# Substitutions in a nanobody modelled against Tumebacillus uridine kinase

The starting design was a 115-residue nanobody placed against a helix and neighboring strand of uridine kinase from Tumebacillus. All structures and binding effects described here were computed, and none was measured. Numbering is sequential along each chain and follows no antibody scheme.

Target sequence: MIFKLMHRVLLDKLNTQSRVLIGLDGFSGSGKTTLVDTLRTELALYNLPLTVVHLDDLITERSKRYNSGFDEWHEHYHLQWDAARIAETLFQSWARGDHQLPLDVYDSATGTVSLQPLEVPPNGILLVEGVFLQRAEWRDFYDFLLYLDCPRSTRFQRVSTRGHQDPNDPARLAVYERRYWAAEDHYLQTVQPLQRADLVLDSK

Starting design: EVQLVESGGGLVQTGDSLRLSCAASGSTSGGPLMAWFRQAPGKQRELVARVDDEGSPEYADFAKVRFTISRDTAKQTVYLQMSSLRPEDTAVYYCAVDNGYHFYWGQGTQVTVSS

Predicted structure:
């Protein structure tokens, strides 16, 4: 039921254009991975494969996003992703019909970024999922944009459980307050993603 | 270019168990999604279970207690272990793969559960 409106919009757009781009915006721990998998299984009934790009795979090298001289929230919001480069390699490349997206992919094992082209179908649906998706460099590329709204406390509990981390550790909480939650507050205040999304889904 | 071959269906009695298998060929992996769907006579095709490339399963509500999905990445095979079968489980069961580039269905395997 929740996806009926979105599926109608996607099928209508695919009648008029060969490629459709979906954004799935939401903060870490909001349940985006489960939602992507649900979308794949629902789109299966229409024989529509879903190509997915995870924005967390496209982050900059650590030296560019830590110890920069800027506040930690600025590092997480502005320096974690090269927004102009991603607009070129992902969004513009998809929009012009390229068969390979020339993605700069971060390898967590080596801490390095390298070009890893992603082969994409000539027709169909690309879904980009991540945080801060509605920034000005990217927002106009989406054909449909979902925002997955989840309370901060719930998201923090989920992230802590996944990482086997103590949610009550004061040092960890201090990092979240100055780096991650401050960046989230900046995004909410300046972009207002709930007002701009085509569909807001509640996750609890 | 991926070919899916289901096996393990048949006629069984209420309370029996069955294990369905689906082997994918012509691909190095089943991709980010392998799933089982079913279609009973006169009904729409519905999800039974899905499993991602990390082995994490999800189930339809009717399947959560009685069915188990798993995948063997080395064999490019997905399994559905069905227990405590009921006449309502009578359907054609379809294997499905979304490899991020194309979507594929198997030809289906009939499961019939008699009372």
């Amino acid at each position: 039921m929740i996806f009926k409106l979105m599926h109608r919009v996607l099928l209508d757009k695919l009648n008029t254009q060969s490629r459709v781009l979906i954004g799935l915006d939401g903060f870490s721990g909001s349940g985006k991975t489960t939602l992507v998998d649900t979308l794949r299984t629902e789109l299966a009934l229409y024989n529509l494969p879903l190509t997915v790009v995870h924005l967390d795979d496209l982050i900059t090298e650590r030296s560019k996003r830590y110890n920069s001289g800027f506040d930690e929230w600025h590092e997480h919001y502005h320096l974690q992703w090269d927004a102009a480069r991603i607009a070129e390699t992902l969004f513009q490349s998809w929009a012009r019909g390229d068969h390979q997206l020339p993605l700069d992919v971060y390898d967590s094992a080596t801490g390095t970024v390298s070009l890893q082209p992603l082969e994409v179908p000539p027709n169909g649906i690309l879904l980009v999922e991540g945080v801060f998706l509605q920034r000005a460099e990217w927002r106009d590329f989406y054909d449909f944009l979902l925002y997955l709204d989840c309370p901060r406390s719930t998201r923090f509990q989920r992230v802590s459980t996944r990482g086997h981390q103590d949610p009550n550790d004061p040092a960890r909480l201090a990092v979240y307050e100055r780096r991650y939650w401050a960046a989230e507050d900046h995004y909410l205040q300046t972009v207002q993603p709930l007002q701009r999304a085509d569909l807001v889904l509640d996750s609890k | 270019e991926v070919q899916l071959v289901e096996s393990g269906g048949g006629l069984v009695q209420t309370g029996d168990s069955l294990r369905l298998s689906c082997a994918a060929s012509g691909s190095t992996s089943g991709g980010p999604l392998m799933a089982w769907f079913r279609q009973a006579p006169g009904k729409q095709r519905e999800l039974v279970a899905r499993v991602d490339d990390e082995g994490s399963p999800e189930y339809a509500d009717f399947a959560k207690v009685r069915f188990t999905i798993s995948r063997d990445t080395a064999k490019q095979t997905v399994y559905l272990q069905m227990s405590s079968l009921r006449p309502e489980d009578t359907a054609v069961y379809y294997c499905a793969v979304d490899n991020g580039y194309h979507f594929y269905w198997g030809q289906g395997t009939q499961v019939t559960v008699s009372s």

The binder's framework residues F37, R45, L47 and W105 lay against the target helix at T41, A44 and L45, while CDR1 and CDR2 met it around D37 to T41. CDR3 formed a salt bridge from D98 to target R40 and reached across the strand to a loop around target E119. Each trial modified the working design, the best obtained up to that point.

1. L33V/R50F changed the binder's CDR1 leucine, which rested on target R40 and T41, and its CDR2 arginine, which lay along D37, T38 and T41 and hydrogen-bonded to T38. Predicted affinity decreased, and the variant could not be placed reliably. Phenylalanine cannot replace arginine's hydrogen bonding and valine has less reach than leucine, so either could have been responsible.

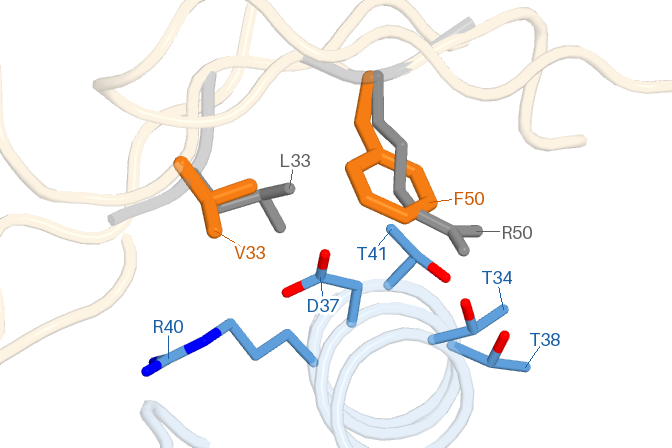
L33V/R50F overlaid on the earlier pose near target D37, T38, R40 and T41, with old side chains gray, new ones orange and target residues blue. Here and below, any dashes link polar atoms that lie close in one sampled model; only those that persist from model to model count as bonds in the text.

2. F103Y added a hydroxyl to the CDR3 ring that touched target A44 and P49. It was predicted to be severely damaging, and no dependable pose emerged. These nonpolar neighbors may have left the hydroxyl without room or a partner.

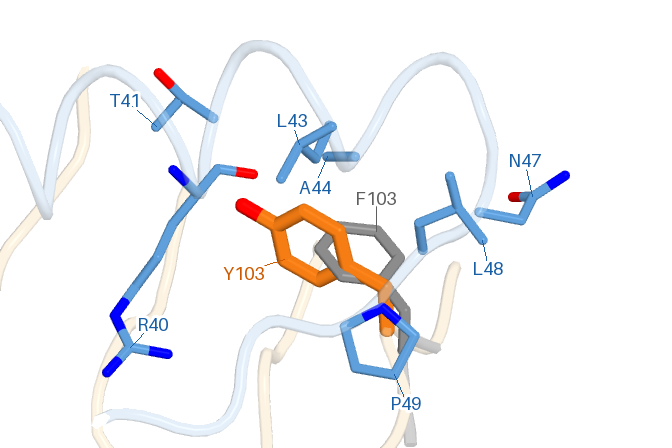
F103Y overlaid on the earlier pose near target A44 and P49.

3. Y101K replaced the CDR3 tyrosine lying against target E119, V120 and P121. The calculation disfavored it and left the binding mode uncertain. A possible charge pair with E119 apparently did not make up for losing the ring.

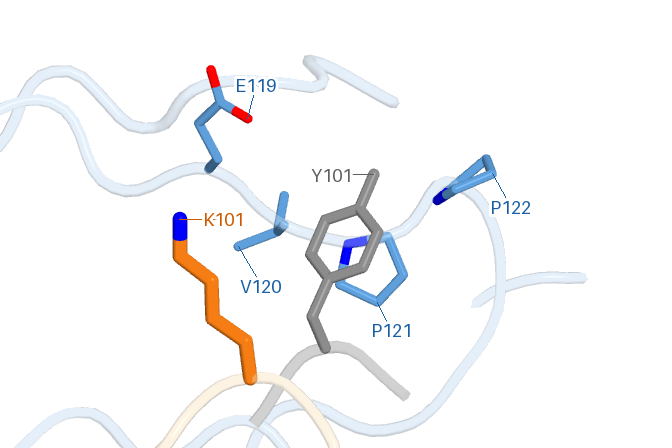
Y101K beside target E119, V120 and P121.

4. R50S/F103Y shortened the binder side chain bonded to target T38 and altered the ring on A44 and P49. The pair underperformed badly in silico, with no trustworthy pose. Because F103Y had been so costly alone, the serine's effect could not be judged.

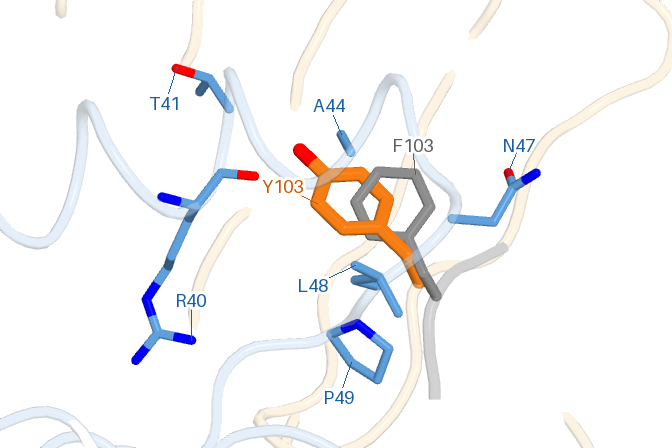
F103Y from this pair, overlaid on the earlier pose near target A44 and P49.

5. F103N put a small amide in place of the ring on target A44 and P49. Predicted affinity decreased sharply, and the pose was unresolved. Together with the tyrosine result, this suggested that the site accepted polar groups poorly.

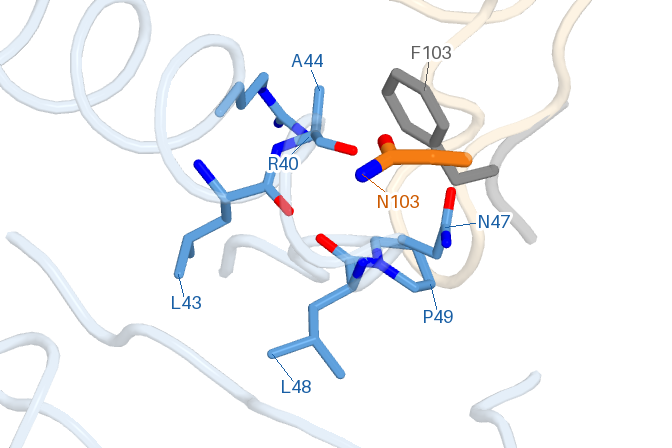
F103N overlaid on the earlier pose near target A44 and P49.

6. D52P removed a CDR2 carboxylate that sat near the like charge of target D37. It was predicted to diminish binding and yielded no clear placement. Any relief of repulsion may have been outweighed by proline's constraint on the loop backbone.

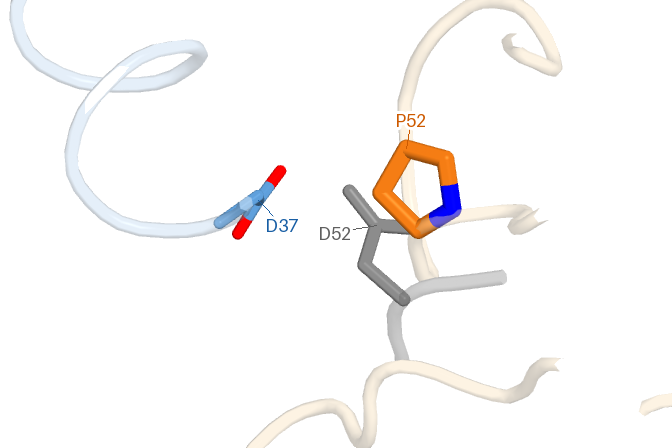
D52P near target D37.

7. L33H/Y101W exchanged the binder's leucine on target R40 and T41 and enlarged its ring on E119 to P121. This combination underperformed in silico, without a settled pose. Polarity at 33 or bulk at 101 could have been the cause.

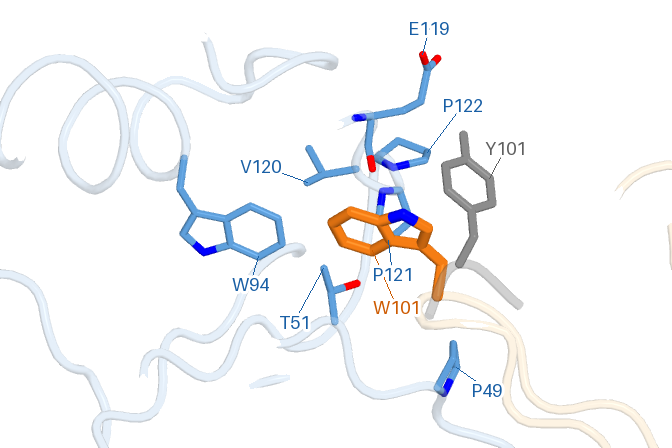
Y101W overlaid on the earlier pose near target E119, V120 and P121.

8. G100K added a long side chain to the CDR3 glycine whose backbone hydrogen-bonded to target T51. The calculation strongly disfavored it and found no reliable arrangement. Glycine may have permitted a close approach or a backbone turn that lysine could not.

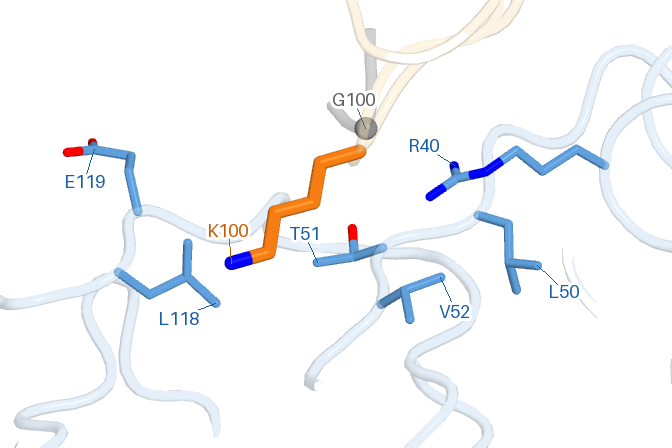
G100K near target R40, T51 and V52.

9. P32D/Y101H replaced the CDR1 proline on target R40 and the tyrosine on E119 to P121. The pair was predicted to be advantageous and became the working design. Binder D32 formed a salt bridge with R40, while H101 touched L118 and hydrogen-bonded to T51 through the backbone. The binder lost the bond from G100 to T51, the contact of F103 with P49, and the bond from W105 to N47. The charge pair, the rearranged CDR3 or both may have supplied the gain.

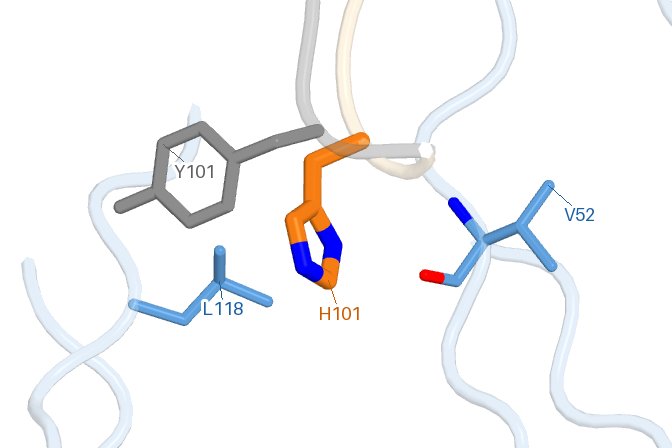
Y101H near target V52 and L118, with the old binder overlaid on the new pose.

10. G100V introduced a branched side chain where the binder's glycine now only grazed target R40 and V52. It was predicted to be highly damaging, leaving the pose undefined. Such light contact did not explain the loss, which may have reflected restricted loop geometry.

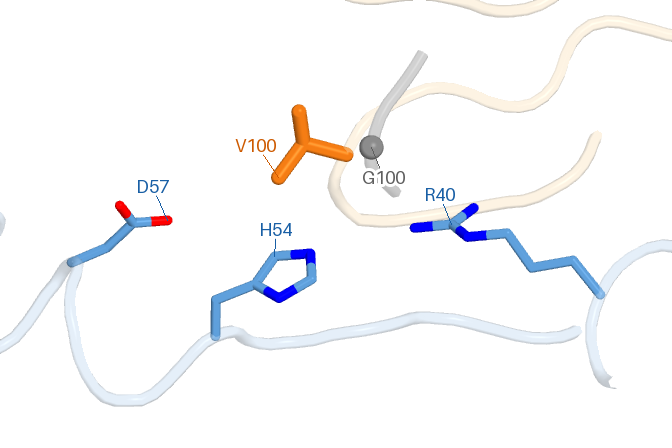
G100V near target R40 and H54.

11. G100R placed arginine at the same binder position, at the edge of target R40 and V52. Predicted affinity decreased steeply, with no convincing complex. Repulsion from R40 was possible, but the result with neutral valine pointed to a broader problem of shape.

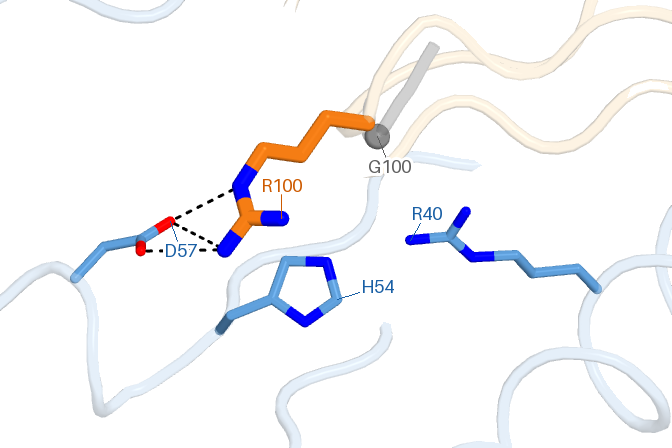
G100R near target R40, H54 and D57.

12. R50G removed the binder side chain that now lay on target D37 and T38 and hydrogen-bonded to T38 and T41. The variant underperformed markedly in silico and could not be positioned with confidence. Tested alone, this substitution suggested that arginine's reach and hydrogen bonds anchored CDR2, although added flexibility may also have mattered.

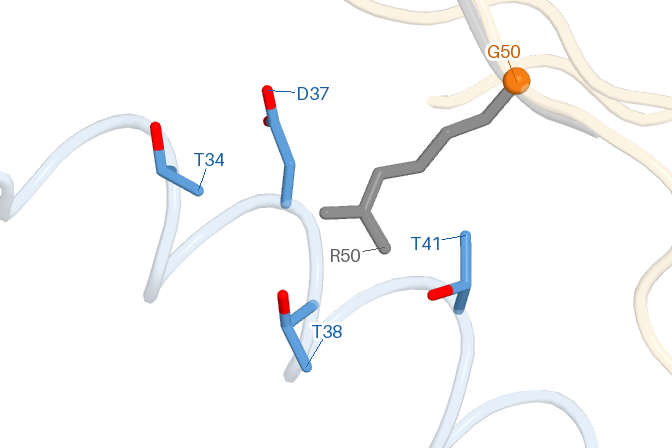
R50G overlaid on the earlier pose near target D37, T38 and T41.

13. L33N substituted an amide for the binder's leucine, now resting on target D37 and R40. It was predicted to diminish binding greatly, and no firm pose resulted. Although both target residues are charged, leucine probably covered their nonpolar stems, a role that suits asparagine poorly.

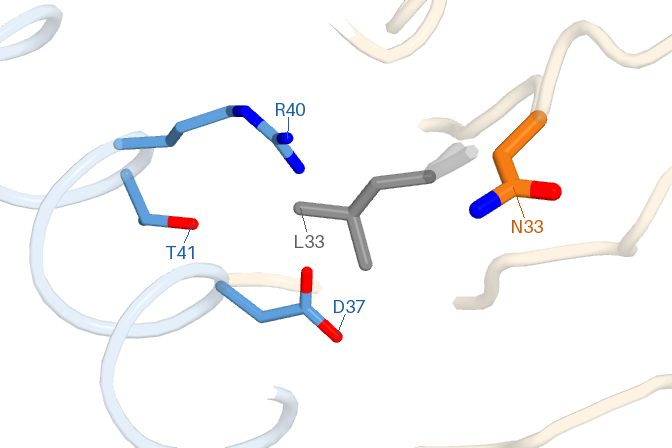
L33N near target D37, R40 and T41.

14. G100L tested a large nonpolar side chain at the binder glycine skirting target R40 and V52. The calculation heavily disfavored it, again without a credible pose. Similar losses with charged, branched and nonpolar residues implied a need for glycine's small size or backbone freedom.

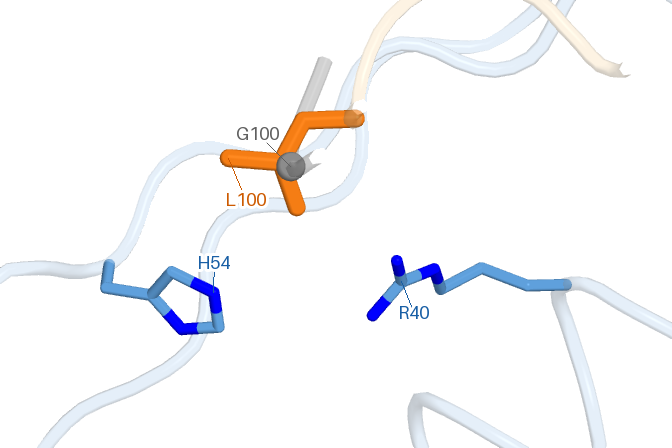
G100L near target R40 and H54.

15. D32Y exchanged the binder aspartate salt-bridged to target R40 for an aromatic residue. Predicted affinity increased, and the substitution was carried forward. Y32 itself made no persistent target contact. Elsewhere, binder R50 gained a hydrogen bond to the backbone of target D37, H101 formed a backbone-to-backbone bond with V52, and H102 bonded to T51. The salt bridge was thus dispensable in the model, and the benefit may have come indirectly from better seating of the other loops.

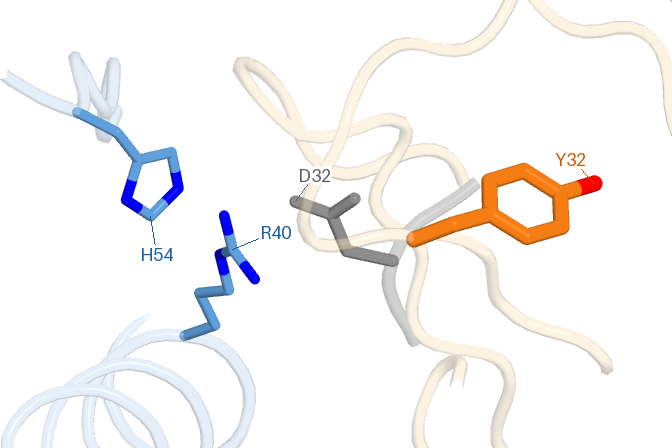
D32Y near target R40 and H54.

16. D98L replaced the CDR3 aspartate that touched target R40 and formed a salt bridge with it. This was predicted to be very damaging, and the binder's placement became uncertain. Leucine could not pair with the arginine, whose charge was probably left poorly compensated within the interface.

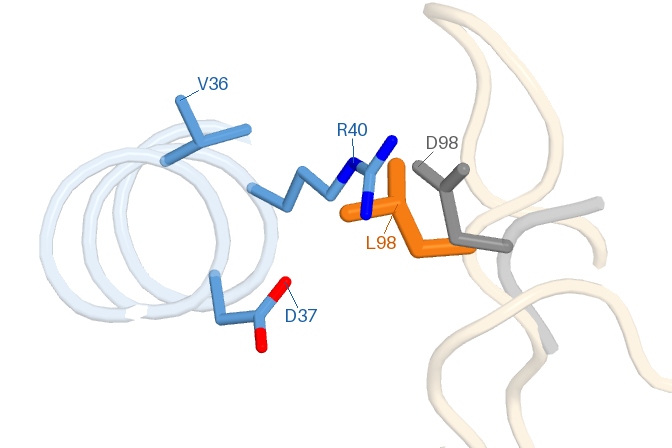
D98L overlaid on the earlier pose near target D37 and R40.

17. F103M replaced the binder's ring, by then resting on target A44, with a flexible nonpolar chain. It was predicted to boost binding and was retained. M103 lay against target R40, while binder H102 lost a hydrogen bond to the backbone of E119. Methionine plausibly fitted along the arginine's stem without adding the polar groups disfavored earlier, though those trials had used the starting design.

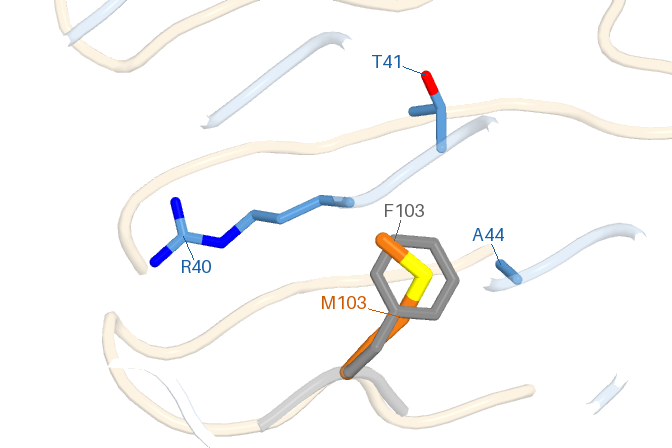
F103M near target R40, T41 and A44.

The best design overall carried P32Y/Y101H/F103M. It far outperformed the start in silico, although its interface was modelled with only moderate confidence.

Final design: EVQLVESGGGLVQTGDSLRLSCAASGSTSGGYLMAWFRQAPGKQRELVARVDDEGSPEYADFAKVRFTISRDTAKQTVYLQMSSLRPEDTAVYYCAVDNGHHMYWGQGTQVTVSS

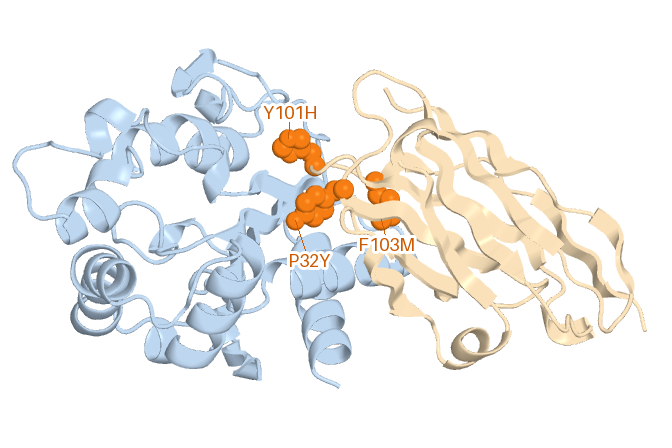
The final complex, with the target pale blue, the binder pale orange and side chains that differ from the start shown as orange spheres.

The predictions favored a binder that surrounded target R40, with aspartate at binder position 98 for charge pairing, leucine at 33 and methionine at 103 for nonpolar contact, and glycine at 100, whose backbone bonded to R40 in the final model. Tyrosine was preferred at 32, where it finally rested on target T33, R40 and H54. Binder R50 supplied hydrogen bonds to target D37, T38 and T41, while the untested framework contacts covered T41, A44 and L45. Binder H101 and H102 engaged the target strand at V52 and T51, although histidine at 101 was never tested alone and position 102 was never varied.

The calculations argued against every side chain tried at binder position 100, polar groups at 33 or 103, lysine at 101, proline at 52, and loss of R50 or D98.